A binder for this site on an HPr domain-containing protein from Eubacteriales faces a mixed chemical problem. Helices expose aliphatic and aromatic side chains, with glutamines, serines and arginines close by. Covering the greasy surface is favorable, but polar groups that lose their water along the way need new partners.

Target sequence: MITKKMFSTINEIQQIQRLASVCPEPVGIHSEDGSIIIDAKSYIGMYAIDFRRPVCIVTESKEFHEAIRDIGKTITD

Starting antibody Fv: VH: EVQLVQSGAEVKKPGESLKISCKGSGYTFTDYVIGWVRQMPGKGLEWMGIIEISNSETRYSPSFQGQVTISADKSITTAYLQWSSLKASDTAMYYCARSKTGIPPIILALWGQGTLVTVSS VL: DIVMTQTPLSSPVTLGQPASISCRSSQSDPNNPWAGVVSWLQQRPGQPPRLLIYEVSNRFSGVPDRFSGSGAGTDFTLKISRVEAEDVGVYYCMQSGEFPFTFGGGTKVEIK

Predicted starting complex, target first:
Amino acid sequence: MITKKMFSTINEIQQIQRLASVCPEPVGIHSEDGSIIIDAKSYIGMYAIDFRRPVCIVTESKEFHEAIRDIGKTITD
Amino acid sequence: EVQLVQSGAEVKKPGESLKISCKGSGYTFTDYVIGWVRQMPGKGLEWMGIIEISNSETRYSPSFQGQVTISADKSITTAYLQWSSLKASDTAMYYCARSKTGIPPIILALWGQGTLVTVSS
Amino acid sequence: DIVMTQTPLSSPVTLGQPASISCRSSQSDPNNPWAGVVSWLQQRPGQPPRLLIYEVSNRFSGVPDRFSGSGAGTDFTLKISRVEAEDVGVYYCMQSGEFPFTFGGGTKVEIK
Repeated sequence: MITKKMFSTINEIQQIQRLASVCPEPVGIHSEDGSIIIDAKSYIGMYAIDFRRPVCIVTESKEFHEAIRDIGKTITD
Repeated sequence: EVQLVQSGAEVKKPGESLKISCKGSGYTFTDYVIGWVRQMPGKGLEWMGIIEISNSETRYSPSFQGQVTISADKSITTAYLQWSSLKASDTAMYYCARSKTGIPPIILALWGQGTLVTVSS
Repeated sequence: DIVMTQTPLSSPVTLGQPASISCRSSQSDPNNPWAGVVSWLQQRPGQPPRLLIYEVSNRFSGVPDRFSGSGAGTDFTLKISRVEAEDVGVYYCMQSGEFPFTFGGGTKVEIK
């Protein structure tokens, strides 16, 4: 399951990290072009993603996708 | 009480190995990152690198990459800084520091007391 | 690498008077949301560093309100409104918005 997001603030990115840290399932963040893939629970990994561009949130957790609905802007193609 | 307690001062000769420690207590050790900072005598602060405790992932400053090893032992809530072969230029005070929170951004907030390492013939 | 340039190198001040310390970053990456992650540290003589200000302007817990931070873009300032004897020491800015993390060269505050 994939949700494409655009984040505009550090606080939004921090909310994603907090939710990921308590999510029992893996949560990935993929760069827009797919060249960078990180674990959303990784503090160091979060420095590798260019959050000024849309990112893909990749997890099988339906609960996680619902929890992030109002965090940042969901990008629909 | 949340603390970082570092190992005691070391007097070494060039070519010797050394491993110094930073023990965290009073908090969930695996939730945070630990950074290491060098201060040469009479000089400023230099960031050496960090370790993310939960997954043992490290990042080094380019100046220290390949010169030291940063590691941790979760079972005793301890981070380490290690040299395989000390040089006289490694004489310095070494600090460990913990991140402010368990989420990015990384901000070095809680500091250990320092470990003085002296390397001389 | 981001270079953090501090001025002045030394700030002798009369007790009770203000002090102002500047820090300039060599660049501000518009693609890095962490670009505003600039901290100020205090190191009293013989002591480890102590966090004063994080994310440009937020005072850390237990830091007196005579310390304040400000800044935008590449220019950051730490102010001490009324210097006290316990404020003697070296002050460092630090960026931790991108690897490698870097410190300014330090500013020594001393009573004249």

All structures and binding outcomes here are computed predictions, and none comes from an assay. The prefixes H: and L: mark the antibody's heavy and light chains, and unprefixed residues belong to the target. Numbering is sequential along each chain. Each variant is built from the working design, the best so far, and compared with it.

## Variant 1

Introduced into the binder, H:I103T/L:N32D/L:P33G leaves predicted affinity about the same. H:Ile103 lies against Gln14, Gln17 and Arg18, whereas the threonine makes a backbone hydrogen bond to Tyr43. L:Gly33 largely gives up the proline's contact with Ile13 and Phe51, while L:Asp32 settles against Arg52. Gains and losses may cancel, and the starting design stays.

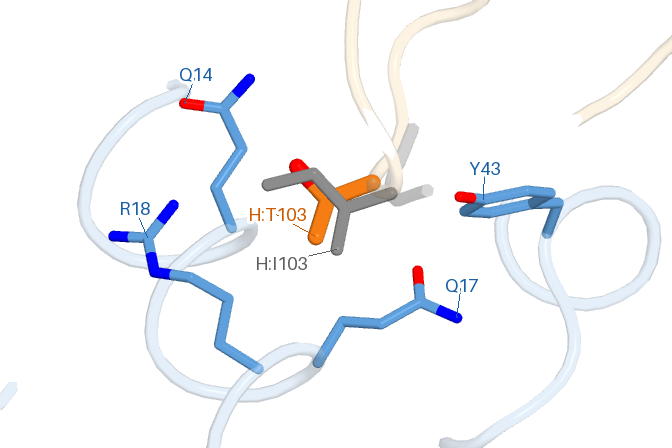
H:I103T beside Gln14, Gln17, Arg18 and Tyr43, with the old side chain gray, the new one orange and target residues blue. Dashes in these pictures mark polar contacts in a single prediction; the description keeps to bonds found in a majority of the models.

## Variant 2

For H:Y32N/L:P30E/L:P33N, we'd expect binding on par with the working design's. L:Asn33 leaves Ile13 and Phe51 to rest on Tyr47 and hydrogen-bond to its backbone, and the backbone of L:Glu30 newly bonds to Arg52. H:Asn32, like the tyrosine, only grazes Tyr43. The added hydrogen bonds bring no net benefit, perhaps because they merely replace bonds to water. Nothing is kept.

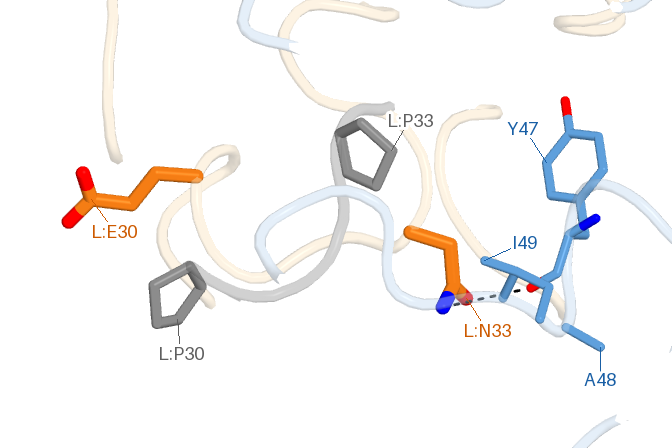
L:P33N and L:P30E near Tyr47, Ala48 and Ile49, with the old binder laid onto the new pose.

## Variant 3

Built from the working design, H:E52R/H:R59W/H:G102L is predicted to be the weaker binder. H:Glu52 hydrogen-bonds to Ser42 and to the backbone of Tyr43 and Ile44. A carboxylate suits backbone NH groups because it accepts hydrogen bonds; arginine is a donor, and retains only packing against Tyr43. H:Leu102 also loses the glycine's backbone bond to Tyr43, while H:Trp59 preserves contact with Ile44. Either loss could matter, and the set is dropped.

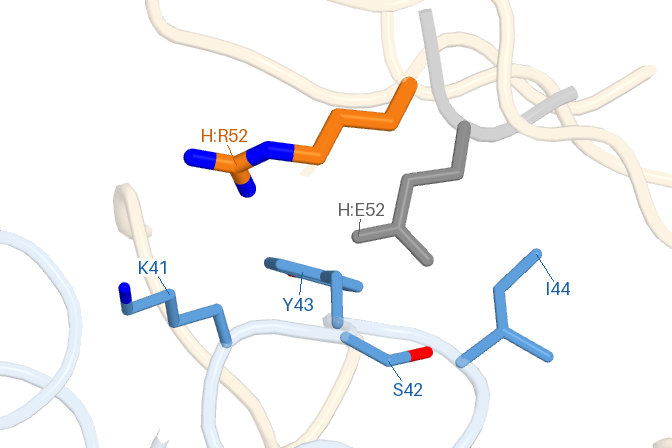
H:E52R beside Lys41, Ser42, Tyr43 and Ile44.

## Variant 4

Per the model, H:E52Y/H:E57F/L:F101Y probably impairs recognition severely. Both glutamates hydrogen-bond to Ser42 in the working design, and L:Phe101 rests against Tyr47. The variant cannot be placed reliably on the target, so its contacts are unknown. Bulky rings plausibly fit poorly around Ser42. The working design stands.

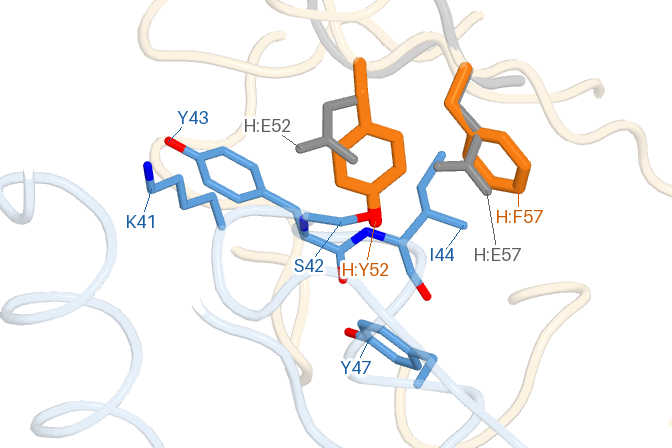
H:E52Y and H:E57F near Ser42, Tyr43, Ile44 and Tyr47, with the variant laid onto the earlier design's pose.

## Variant 5

Let's talk about H:D31V. It makes little difference to predicted binding and is not adopted. The aspartate's backbone hydrogen-bonds to Tyr43, whereas valine hardly reaches that residue. This suggests that neither the bond nor the charge is essential here.

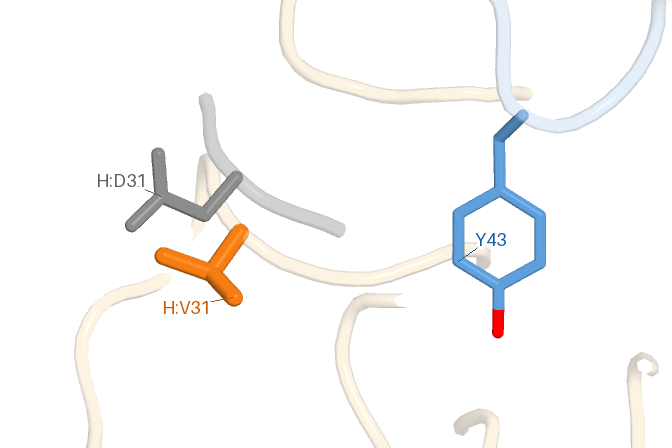
H:D31V beside Tyr43.

## Variant 6

Introducing H:E52N/L:W34V/L:V37Y gives a much lower predicted affinity. It removes the carboxylate facing Ser42, shrinks the tryptophan covering Ile10 and Ile13, and enlarges a valine that skims Ile10. No dependable bound structure emerges, so lost hydrogen bonding and lost hydrophobic cover are only candidate explanations. The variant is discarded.

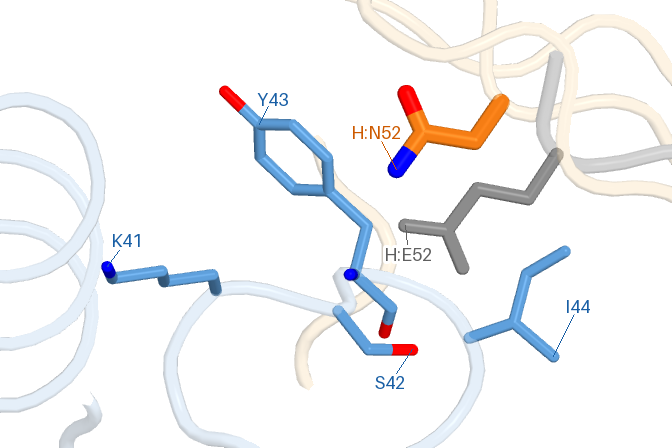
H:E52N with Lys41, Ser42, Tyr43 and Ile44.

## Variant 7

For L:N31D, we'd expect stronger binding than the working design's. Both side chains lie against Arg52, so the contacts alone do not explain the gain. Aspartate adds negative charge with little change in shape, which suggests attraction to the arginine, although no salt bridge appears between them. L:N31D is carried forward.

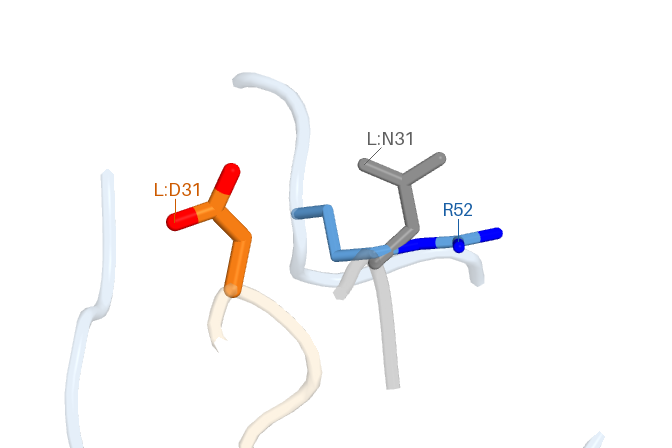
L:N31D beside Arg52, with the old binder laid onto the new pose.

## Variant 8

Made from the new working design, H:G102S/H:I103L/L:D31N is modelled as neither stronger nor weaker. The backbone bond to Tyr43 passes from H:Gly102 to H:Leu103, which touches Gln17 as well as Gln14 and Arg18. The restored L:Asn31 draws away from Arg52. The heavy-chain substitutions may offset that reversal, but the effects cannot be separated. L:Asp31 stays.

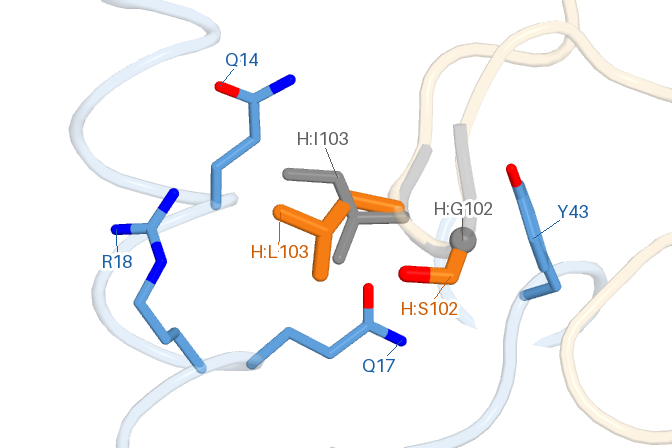
H:I103L and H:G102S with Gln14, Gln17, Arg18 and Tyr43.

## Variant 9

Per the model, H:S99N/H:P104V/L:N32D probably enhances recognition greatly. H:Ser99 has no stable contact, but asparagine reaches Tyr43, packing against it and forming a hydrogen bond. H:Val104 keeps the proline's contacts with Gln14, Gln17, Tyr43 and Met46, adding packing against Tyr47 and a backbone bond to Gln17. Unlike proline, valine has a backbone NH, so it may serve the polar and greasy neighbors together.

L:Asp32 lies against Arg52 as the asparagine does, while L:Asp31 loses that contact. Elsewhere, H:Pro105 reaches Gln14 and L:Trp34 reaches Tyr47. All three substitutions enter the working design.

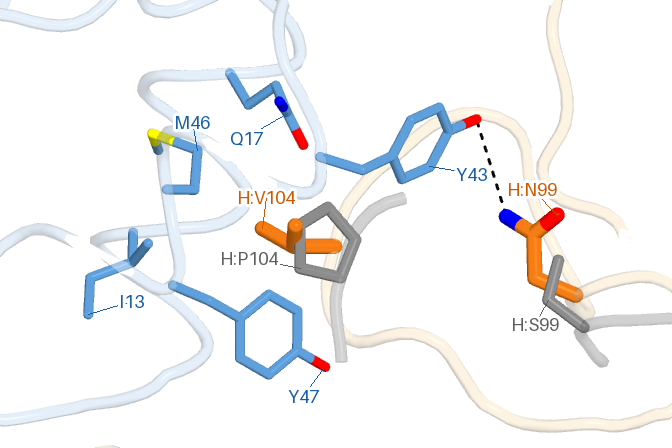
H:P104V and H:S99N among Ile13, Gln17, Tyr43, Met46 and Tyr47.

## Variant 10

Consider the reversal L:D32N. It leaves predicted binding essentially unchanged, although close contact with Arg52 dwindles to a light touch. The preceding gain therefore probably comes mostly from the heavy-chain pair. The working design retains L:Asp32.

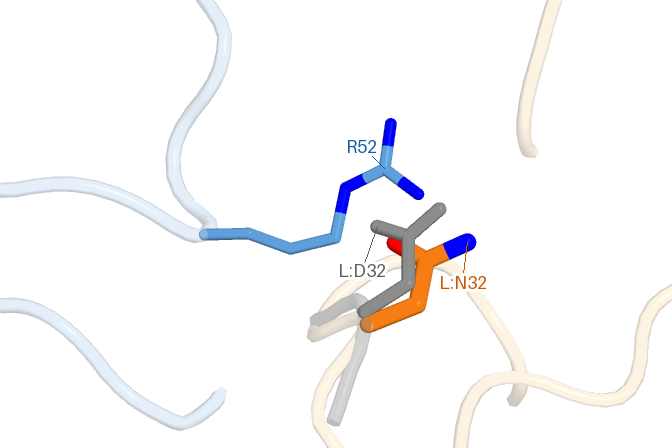
L:D32N beside Arg52.

## Variant 11

Introduced into the binder, H:V33P/H:E52R/L:D29N compromises predicted affinity. H:Arg52 finds a salt bridge with Asp39 but forfeits the glutamate's bonds to Ser42 and the adjoining backbone. L:Asn29 loses the aspartate's salt bridge to the target's Arg52, while H:Pro33 stays against Tyr43. The new ion pair apparently cannot repay these losses, and the set is rejected.

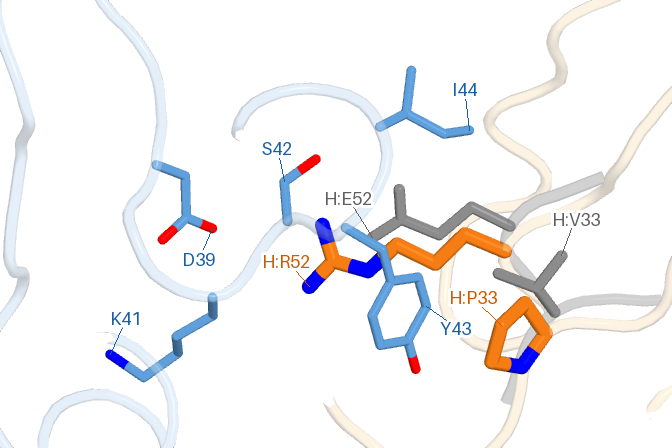
H:E52R and H:V33P near Asp39, Ser42, Tyr43 and Ile44.

## Variant 12

For H:N99D/H:G102T/H:V104G, we'd expect far weaker binding than the working design's. H:Asp99 loses the asparagine's hydrogen bond and packing with Tyr43. H:Gly104 keeps a backbone bond to Gln17 but gives up the bond to Gln14 and all the valine's packing. H:Thr102 preserves the backbone bond to Tyr43, making the other two substitutions likelier causes. None is kept.

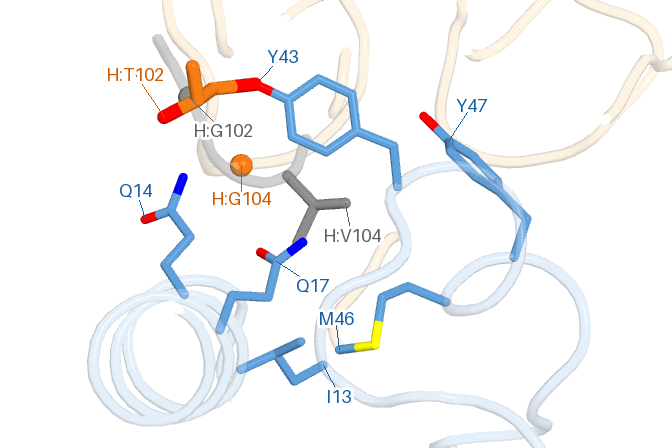
H:V104G and H:G102T with Gln14, Gln17, Tyr43, Met46 and Tyr47.

## Variant 13

Built from the same working design, H:E52Q/L:S96L/L:G97F is computed to be much the weaker binder. H:Gln52 bonds to the backbone of Lys41 and Tyr43, but no longer to Ser42 or Ile44. An amide swaps an acceptor for a donor and lacks the charge, so similar shape may not suffice. L:Leu96 keeps its backbone bond to Tyr47, which L:Phe97 only brushes, yet their bulk could also disturb nearby loops. The variant is set aside.

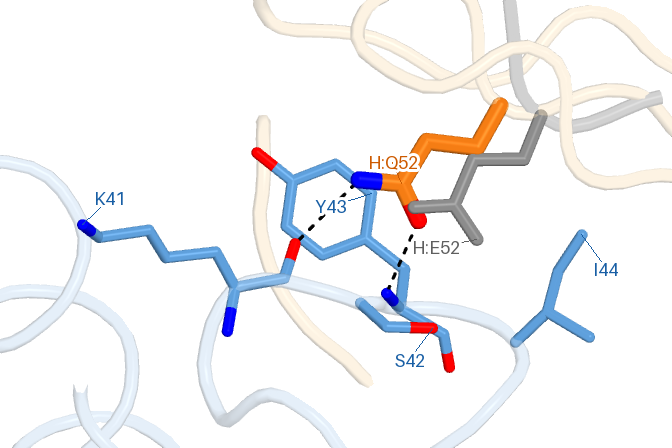
H:E52Q beside Lys41, Ser42, Tyr43 and Ile44.

## Variant 14

Per the model, H:G102P/H:A109G/L:A35D probably enhances recognition. H:Pro102 retains the glycine's backbone bond to Tyr43, and the other two positions make no lasting contact before or after. L:Phe99 regains Ile44, but other contacts lapse, including that of H:Val104 with Tyr47. The contacts offer no clear explanation; proline may stiffen the loop in its bound shape, though it is not tested alone. All three substitutions are carried forward.

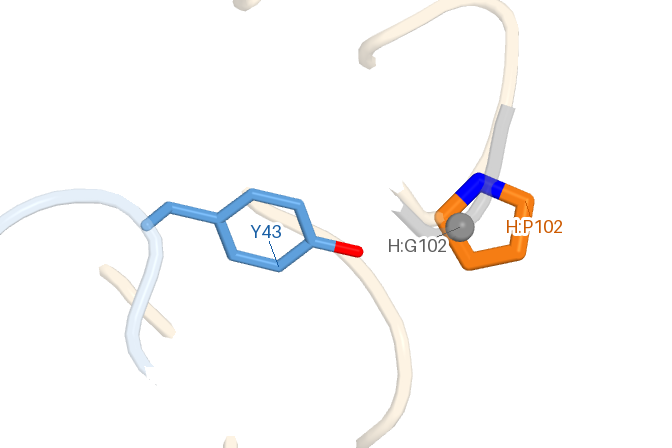
H:G102P beside Tyr43.

## Variant 15

Let's turn to H:N99S/L:W34R/L:E98Q. It badly hurts predicted binding. L:Trp34 covers Ile10, Met46, Tyr47 and Phe51. Arginine bonds to the backbone of Met46 and Ile49, but keeps packing only against Tyr47 and Phe51. H:Asn99 by now only skims Tyr43, as does serine, and L:Gln98 remains marginal to Tyr47. Putting charge on a hydrophobic patch is thus the likeliest cause, and the variant is not kept.

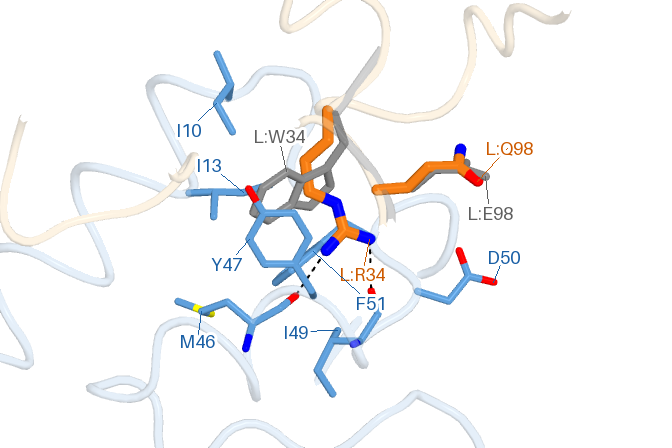
L:W34R and L:E98Q near Ile10, Met46, Tyr47, Ile49 and Phe51.

## What the target wants

The best design is variant 14, which carries H:S99N/H:G102P/H:P104V/H:A109G/L:N31D/L:N32D/L:A35D. It is predicted to bind far better than the start, with a confidently modelled interface.

Final sequence: VH: EVQLVQSGAEVKKPGESLKISCKGSGYTFTDYVIGWVRQMPGKGLEWMGIIEISNSETRYSPSFQGQVTISADKSITTAYLQWSSLKASDTAMYYCARNKTPIVPIILGLWGQGTLVTVSS VL: DIVMTQTPLSSPVTLGQPASISCRSSQSDPDDPWDGVVSWLQQRPGQPPRLLIYEVSNRFSGVPDRFSGSGAGTDFTLKISRVEAEDVGVYYCMQSGEFPFTFGGGTKVEIK

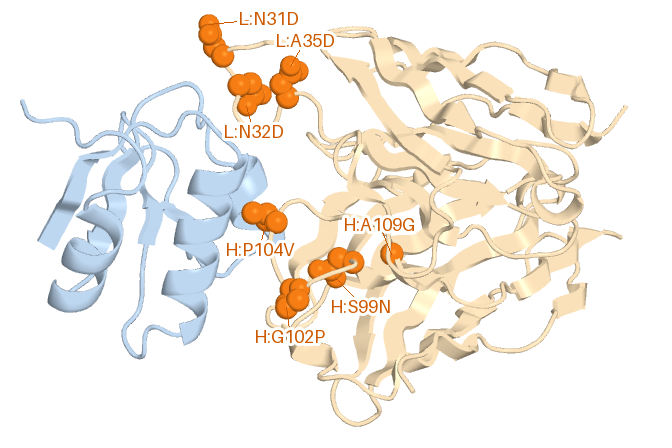
The final complex, with the target pale blue, the binder pale orange and side chains that differ from the start as orange spheres.

The predictions favor a carboxylate at H:Glu52, facing Ser42 and the backbone of Tyr43 and Ile44. Every variant replacing it fares worse, though always with other substitutions present. They also favor H:Val104 together with H:Asn99, the valine supplying compact hydrophobic cover for Tyr43 and Met46 and backbone bonds to Gln14 and Gln17. H:Pro102 is favored with its companion substitutions.

On the light chain, the preferred pattern is a large aromatic at L:Trp34, with L:Phe99 and L:Phe101 helping to enclose Tyr47, and acidic residues near Arg52. L:Asp29 makes the salt bridge and L:Asp31 helps when introduced alone, whereas the charge of L:Asp32 appears optional. The predictions argue against basic, aromatic or amide replacements for H:Glu52, against trimming H:Val104 to glycine, and against a small or positively charged residue in place of L:Trp34.